Shaping a nanobody against HNS binding protein

The target is HNS binding protein, possibly a single domain of it. The site of interest is mostly helical, with a short stretch of loop, and mixes nonpolar and charged side chains.

Target sequence: MAKTLKCDVNFGLTIVVNSESEKGLEAARDLARVALKHNPDEAKGEQKFLLEAFASERTTEQLLELIIRKGVRELVREELERELNNDETSTTVGNIKVTFEAREESVPADPDAYLQREV

Starting nanobody: ELQLVESGGGLVQAGGSLTVSCAASGRTDDIFFMGWSRQAPGKERELVAVINLLDDAKYADTVKGRFTISRDNAKNTLYLQMNSLKPEDTAMYYCAASDVRVFLFKYWGQGTQVTVSG

Predicted structure:
Amino acid sequence: MAKTLKCDVNFGLTIVVNSESEKGLEAARDLARVALKHNPDEAKGEQKFLLEAFASERTTEQLLELIIRKGVRELVREELERELNNDETSTTVGNIKVTFEAREESVPADPDAYLQREV
Amino acid sequence: ELQLVESGGGLVQAGGSLTVSCAASGRTDDIFFMGWSRQAPGKERELVAVINLLDDAKYADTVKGRFTISRDNAKNTLYLQMNSLKPEDTAMYYCAASDVRVFLFKYWGQGTQVTVSG
Repeated sequence: MAKTLKCDVNFGLTIVVNSESEKGLEAARDLARVALKHNPDEAKGEQKFLLEAFASERTTEQLLELIIRKGVRELVREELERELNNDETSTTVGNIKVTFEAREESVPADPDAYLQREV
Repeated sequence: ELQLVESGGGLVQAGGSLTVSCAASGRTDDIFFMGWSRQAPGKERELVAVINLLDDAKYADTVKGRFTISRDNAKNTLYLQMNSLKPEDTAMYYCAASDVRVFLFKYWGQGTQVTVSG
């Protein structure tokens, strides 16, 4: 009889975004607006999702949180499933929760704002 | 893994022109957008130009009108054409790329030196 083990993994991240990255993000946002105005159907799938997010009315911080949440969830899932699957072991990564601490102002960035650090 | 290698740097007289190149290899289908940054001794790294998958480009005010970013998808190569060069353009020029899964610029090349004399 095979054994099934379920665990929860929690860790924190500190991400520092320098001014060059902020300027690059704003430039990418401007370019996304141009792309969607002139060629709205050129991008598909994930690239279109990112263009729309960059072009949105989100603040810089809200956009960073969206990008980081998406990237961390995808990276962690991919690397864990790649490293922990073989002929003898099958691993499935469940829902990956990413929450952001409030800073100067506790303004929810998306509908999932009810998700908190300890949740 | 995505790898970026710059080339084409060198010494050029003020008022001259130079093109630097960045060859991308590896997981190039994950690239969301690319750019050029530069760093002069003792200064912060400065974003110079950004280009997206549709070839739309944006430039720093310090180089607008003088520099042109472009890419060749068939060769996975990014270019920066620099015209009307000034001594203050002297810097190490870095190619950068963004991955669709991660933050703005994740991959960086080793840099190529551009020195403008005059």

Every structure and binding outcome here is a computed prediction, untested by experiment. Each mutant is made from the working design, the best so far. We begin with the starting nanobody, which cannot be placed reliably on the target. Its three binding loops are called CDR1, CDR2 and CDR3.

With R27→Y + N52→I included, the binder is predicted to track the working design closely. In CDR2, I52 rests against target L31, A32 and L51, a reasonable setting for a nonpolar side chain, while Y27 in CDR1 finds no lasting partner. The packing brings no clear advantage, and neither change is kept.

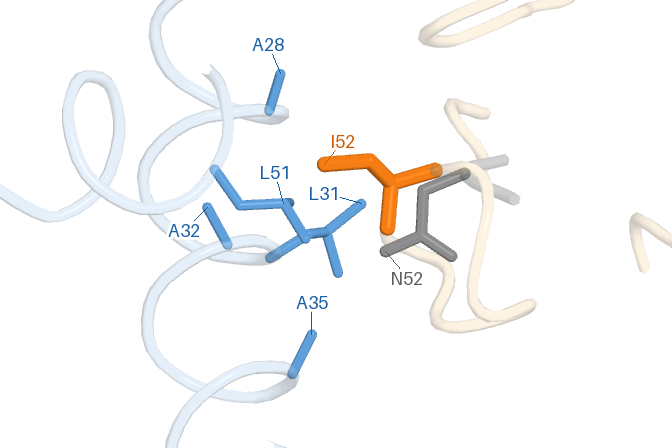
N52→I near target L31, A32 and L51, with the old side chain gray, the new one orange and target residues blue. Each close-up shows one of several predicted models, with close polar atoms joined by dashes; the discussion ignores those that don't recur across predictions.

Predicted affinity following F32→A + D56→E + V100→G turns out lower. Neither version has a dependable pose, so contacts cannot explain the drop, though the changes at 32 and 100 both strip nonpolar surface from the loops.

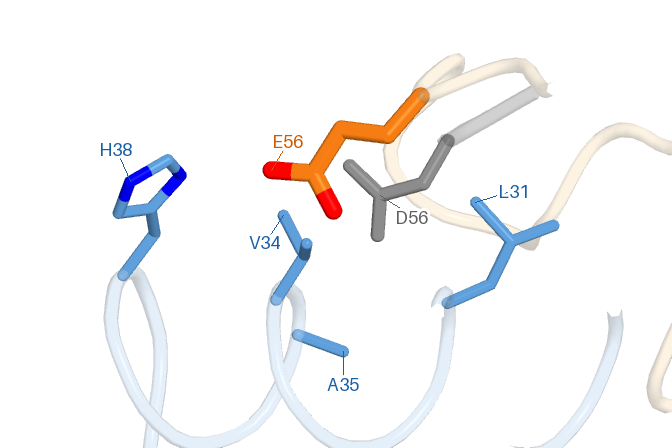
D56→E near target L31, V34, A35 and H38.

Benchmarked against the working design, L53→F + D56→L ranks higher for predicted binding. A defined pose emerges, with F53 against target A43, Q47 and L51, and L56 against target L31, V34 and A35. A larger ring and the replacement of a charge by hydrocarbon plausibly fit CDR2 to this largely nonpolar surface, though we cannot divide the credit. This becomes the working design.

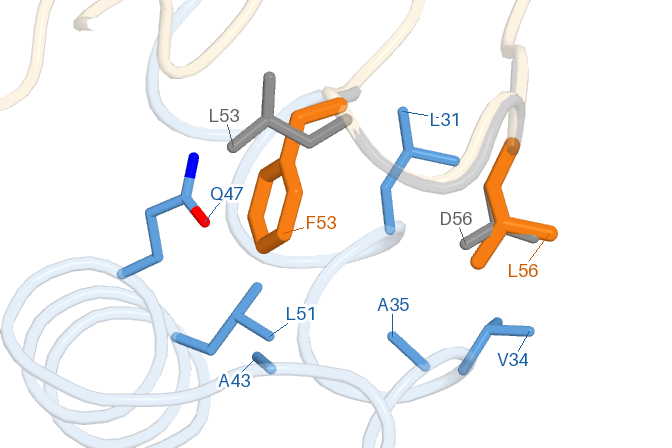
L53→F and D56→L among target L31, V34, A35, A43, Q47 and L51.

Carrying F53→Y + V102→N + F103→H + F105→Y, the binder is expected to underperform the working design. Besides the F53 contacts, the changes affect CDR3, where F103 lies against target I68, and V102 and F105 graze target I67 and G24 respectively. Every replacement is more polar, and so perhaps costlier to bury. The mutant has no reliable pose.

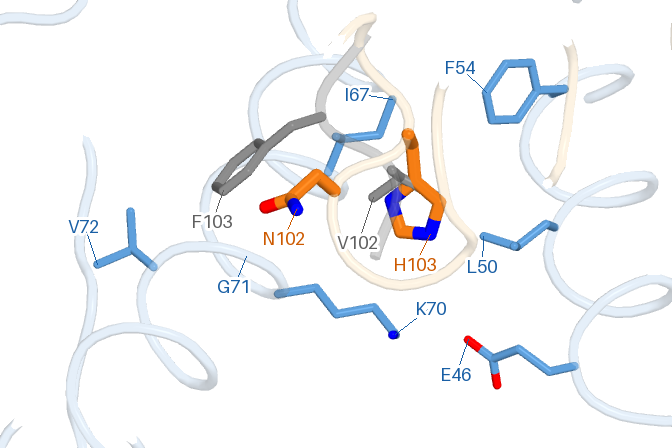
V102→N and F103→H near target L50, F54, I67 and G71.

Computed affinity after A57→W + K58→H + L104→S is far lower. In the working design, A57 brushes target L31, L104 meets target S21 and L25, and K58 lies along target A27 and L31 while forming a salt bridge, a pairing of opposite charges, with target D30. The mutant cannot be placed confidently. Crowding, lost charge and lost packing are all possible causes.

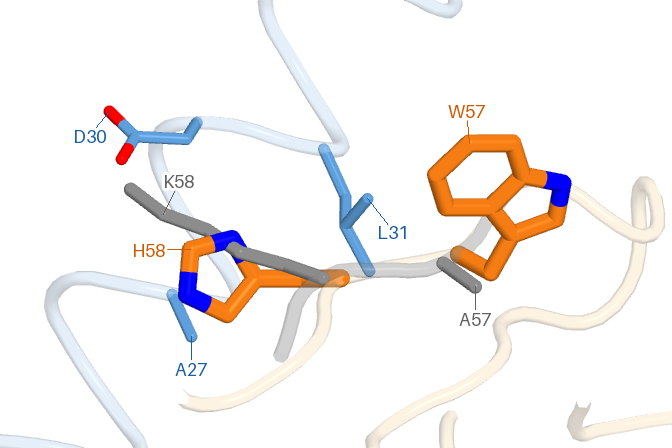
A57→W and K58→H beside target A27, D30 and L31.

Set against the working design, N52→F + F53→S + A57→V + R101→Y ranks far lower for predicted binding. It gives up the F53 ring and the salt bridge from R101 to target E78, and adds bulk at 52 and 57, both beside target L31. No dependable pose remains to show which matters most.

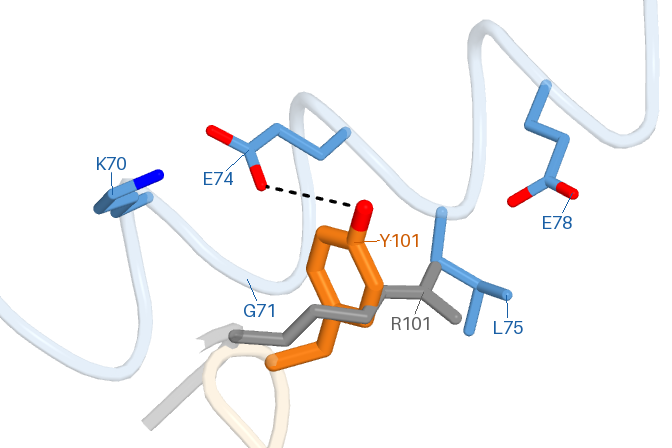
R101→Y near target K70, G71, E74, L75 and E78.

With F53→L + L104→I in place, the binder is predicted to fall short of the working design. L53 keeps target Q47 but loses A43 and L51, suggesting that the ring's reach is useful. I104 only skims target V17 and S21, whereas leucine sits against S21 and L25. A new salt bridge from R101 to target E74 does not make up the difference.

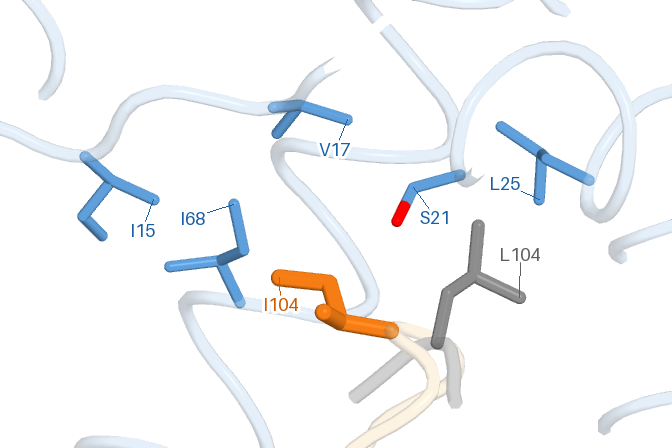
L104→I near target V17, S21 and L25.

Modelled affinity following V50→E + F53→E + L54→F + K58→H comes out lower. There are gains: E50 hydrogen-bonds to the backbone of target A28, and the binder's new F54 reaches beyond target E42 to A35, A43 and L51. However, E53 trades the ring's packing for a hydrogen bond to target Q47, and H58 lacks the bridge to target D30. Binder F33 and L47 also lose target F54 and K23 respectively. The losses apparently outweigh the gains.

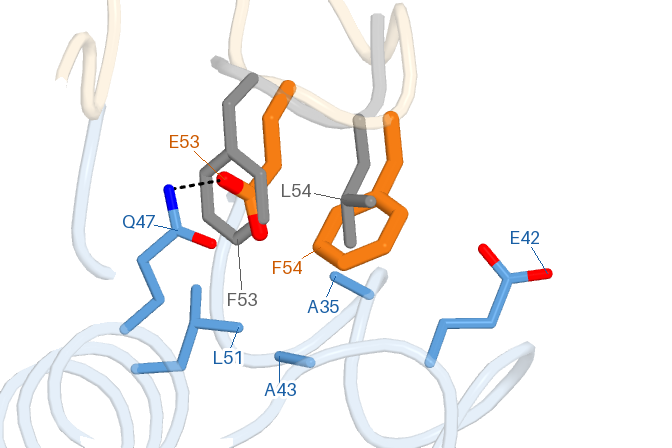
F53→E and L54→F among target A35, E42, A43, Q47 and L51.

Compared with the working design, D29→Y + F32→Y + L56→P + R101→P ranks far lower for predicted binding. D29 has only a glancing contact with target Q47 to lose, but F32 lies on target L50, L51 and F54, where a hydroxyl may be unwelcome. The prolines replace the packing side chain at 56 and the charged one at 101, and may distort the loops. Without a trustworthy pose, these remain guesses.

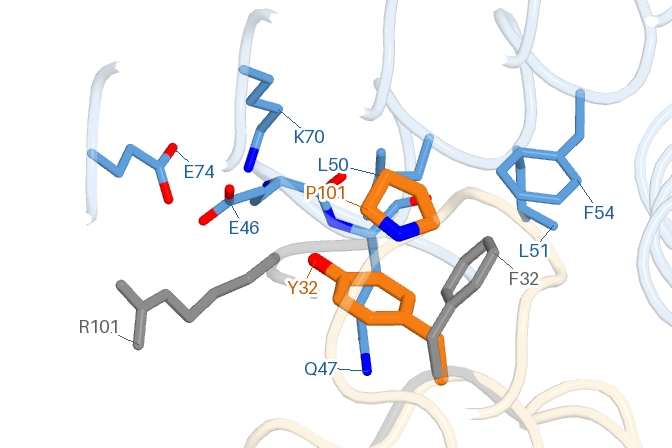
F32→Y and R101→P laid onto the earlier design's pose, near target L50, L51, F54, K70 and E74.

When L54→K + L56→M + R101→N is included, the binder is expected to trail the working design by a wide margin. The original residues cover target E42, the L31 patch and E78 respectively, so separate parts of the interface are disturbed at once. The mutant settles into no clear pose, leaving the cause unresolved.

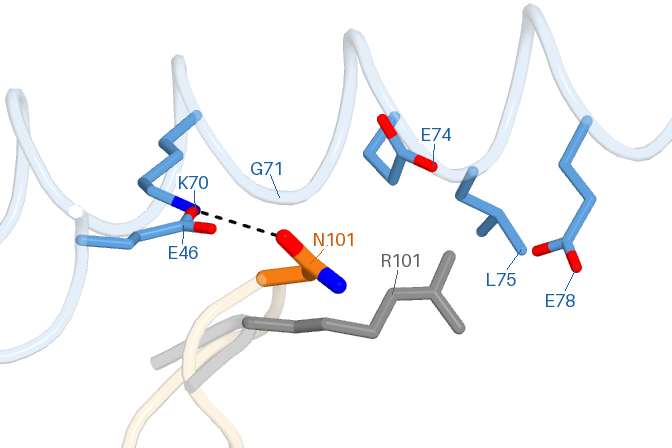
R101→N near target K70, E74, L75 and E78.

Predicted affinity following R101→G + V102→F + F103→P turns out higher. F102 nestles against target I15 and I68, where valine only grazed I67. It seems to take over I68 from the old F103, since P103 has no steady contact. F105 also settles onto target G24. G101 merely brushes target I67, K70 and G71, so the bridge to E78 is dispensable in this combination. All three changes enter the working design.

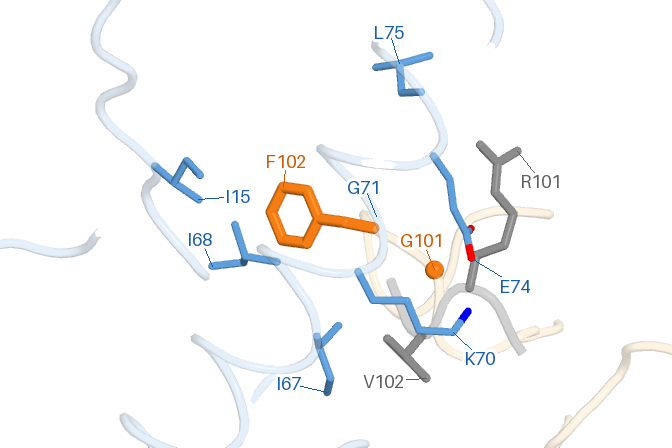
R101→G and V102→F near target I15, I67, I68, K70 and G71.

Benchmarked against this working design, D29→S + D55→G + V100→N ranks lower for computed binding. Positions 29 and 55 have little contact to lose. N100 keeps valine's contacts with target L50 and F54 but loses I67, and binder F32 slips from target L50 and F54 toward Q47. A polar amide may suit this greasy patch poorly.

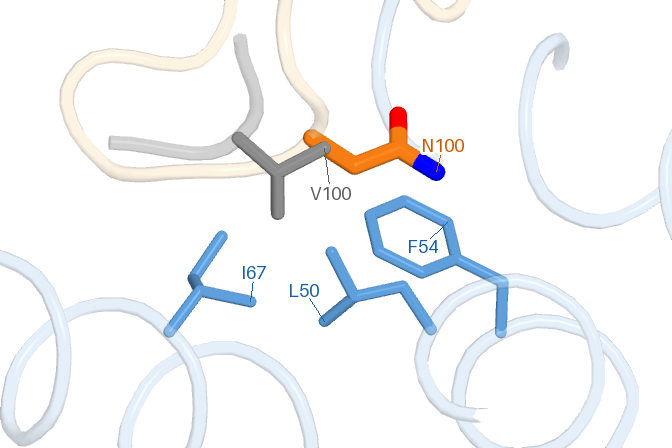
V100→N beside target L50, F54 and I67.

With F32→V + F53→D + G101→Y, the binder is predicted to underperform the working design badly. V32 retains target F54 but loses L50 and L51, and D53 holds only target Q47, now with a hydrogen bond. Y101 gains packing on target G71 and E74, and L104 on target V17 and S21, but this probably cannot offset removing the rings around target L51.

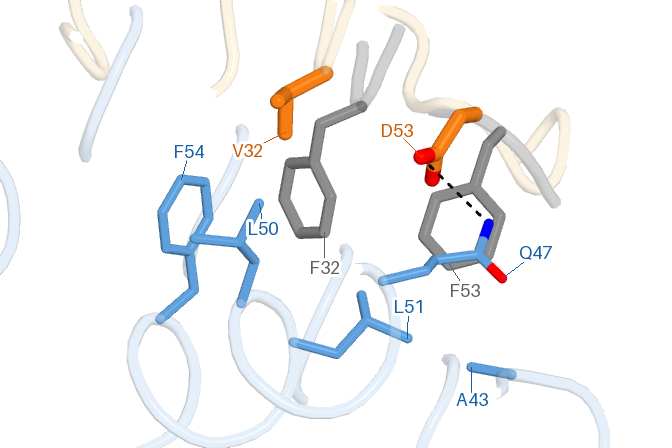
F32→V and F53→D among target A43, Q47, L50, L51 and F54.

Computed affinity after I31→L + N52→I + K58→D + V100→Y is far lower. D58 loses lysine's contacts and may be repelled by target D30. Y100 keeps target L50 but not F54 or I67, and position 31 loses its light touch on target Q47. I52 adds target L51 and appeared earlier in a neutral mutant, making it a less likely culprit.

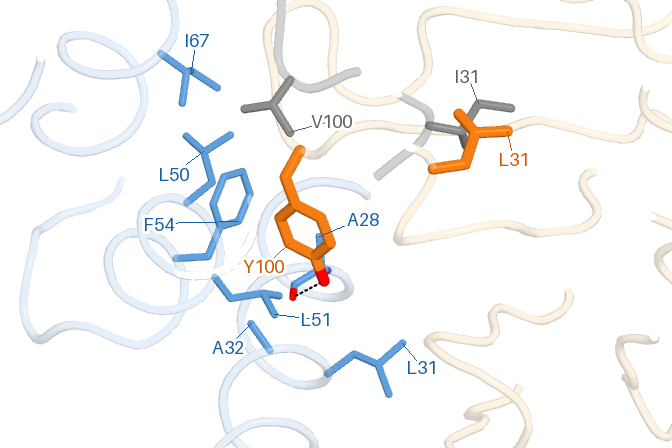
I31→L and V100→Y near target L31, L50, L51, F54 and I67.

Set against the working design, G101→R + L104→I ranks higher for predicted binding. Arginine restores the bridge to target E78, lies along target G71 and L75, and makes a backbone hydrogen bond to target K70. F102 gains target G71 and V72, although framework R45 loses its bridge to target E20. I104 only brushes target L25 and L64, where leucine rested on L25, so the contacts point toward arginine without isolating it. Both changes are carried forward.

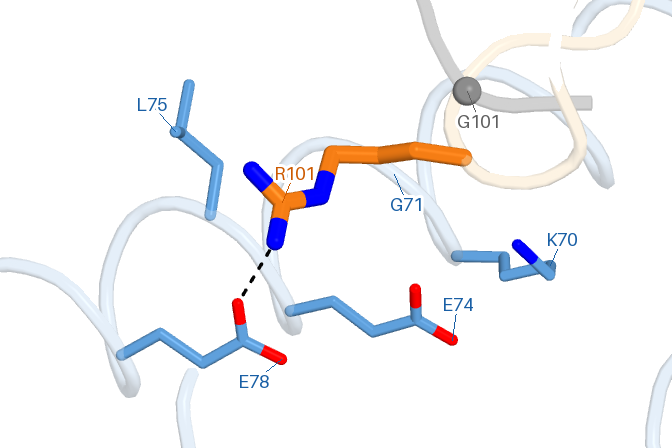
G101→R beside target K70, G71, L75 and E78.

With D29→S + F32→W + F33→L + V100→L included, the binder is expected to outbind the working design. W32 keeps target L50, L51 and F54 under a larger ring. L100 adds target Q47 to E46 and L50 and preserves a backbone hydrogen bond to target K70. L33 keeps target A28 but gives up G24 and F54, and position 29 stays out of contact. Fuller packing near target L50 may explain the gain. This becomes the working design.

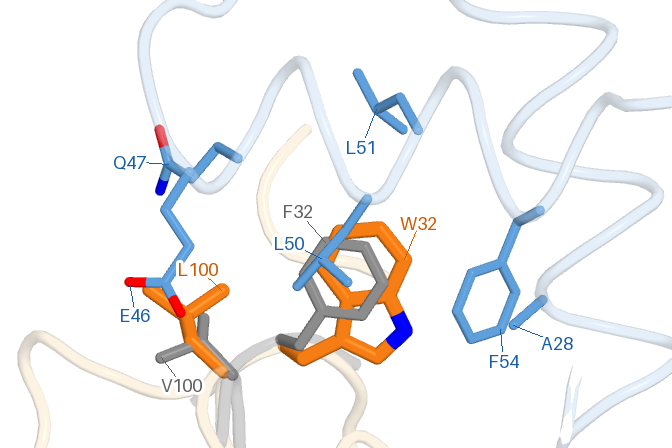
F32→W and V100→L among target E46, Q47, L50, L51 and F54.

Predicted affinity following F102→G + F105→R turns out lower. F102 covers target I68, G71 and V72, whereas glycine hardly reaches G71. R105 leaves target G24 for a faint contact with L75, and R101 loses its hold on target K70, G71 and L75. Removing the rings seems to loosen CDR3, despite extra packing by K58 in CDR2. Neither change is kept.

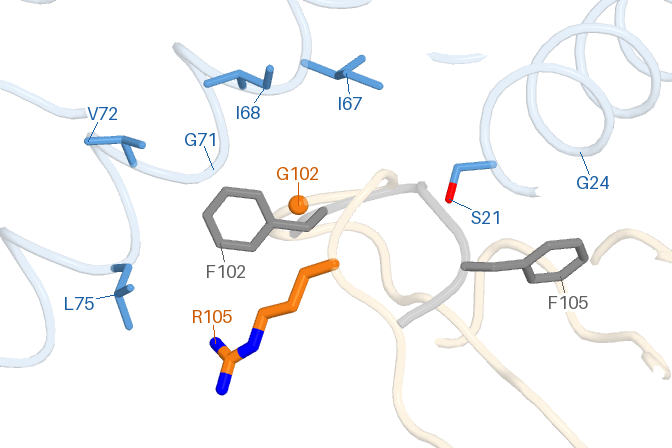
F102→G and F105→R near target G24, I68, G71, V72 and L75.

The best design overall therefore carries D29→S + F32→W + F33→L + L53→F + D56→L + V100→L + V102→F + F103→P + L104→I, with R101 back as it began. Its modelled interface is confident, and its predicted binding is far better than that of the start.

Final sequence: ELQLVESGGGLVQAGGSLTVSCAASGRTSDIWLMGWSRQAPGKERELVAVINFLDLAKYADTVKGRFTISRDNAKNTLYLQMNSLKPEDTAMYYCAASDLRFPIFKYWGQGTQVTVSG

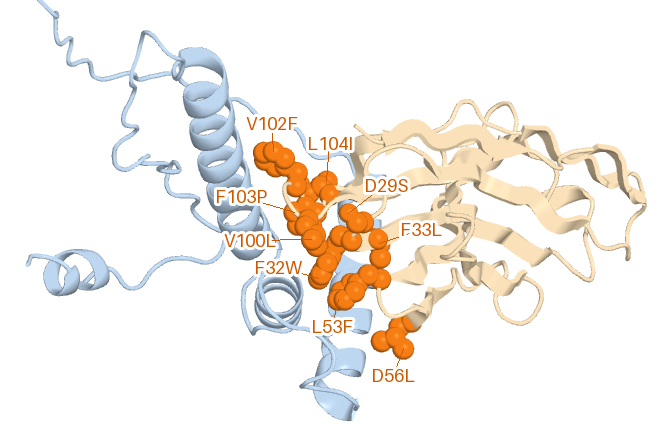
The final complex, with the target pale blue, the binder pale orange and side chains that differ from the start as orange spheres.

Against this target, the predictions favor broad nonpolar coverage from all three loops. They favor aromatic rings around target L51, with W32 also covering target L50 and F54, and F53 reaching target A43 and Q47. Leucine suits binder position 56, over target L31, V34 and A35, and position 100, beside target L50. In the final model, F102 covers target I68, G71 and V72, while P103 now lies against target L50, F54 and I67, and I104 against target L64 and I67. Positive side chains complete the fit, pairing binder K58, R101 and R45 with target D30, E78 and E20 respectively.

The predictions disfavor mutants that shrink the rings at 32 or 53, make 53 or 100 more polar, replace the lysine at 58, or strip the rings from 102 and 105. Since the changes come in groups, these preferences are inferences. Taken together, they favor keeping the nonpolar patches covered and placing charges where an opposite charge is within reach.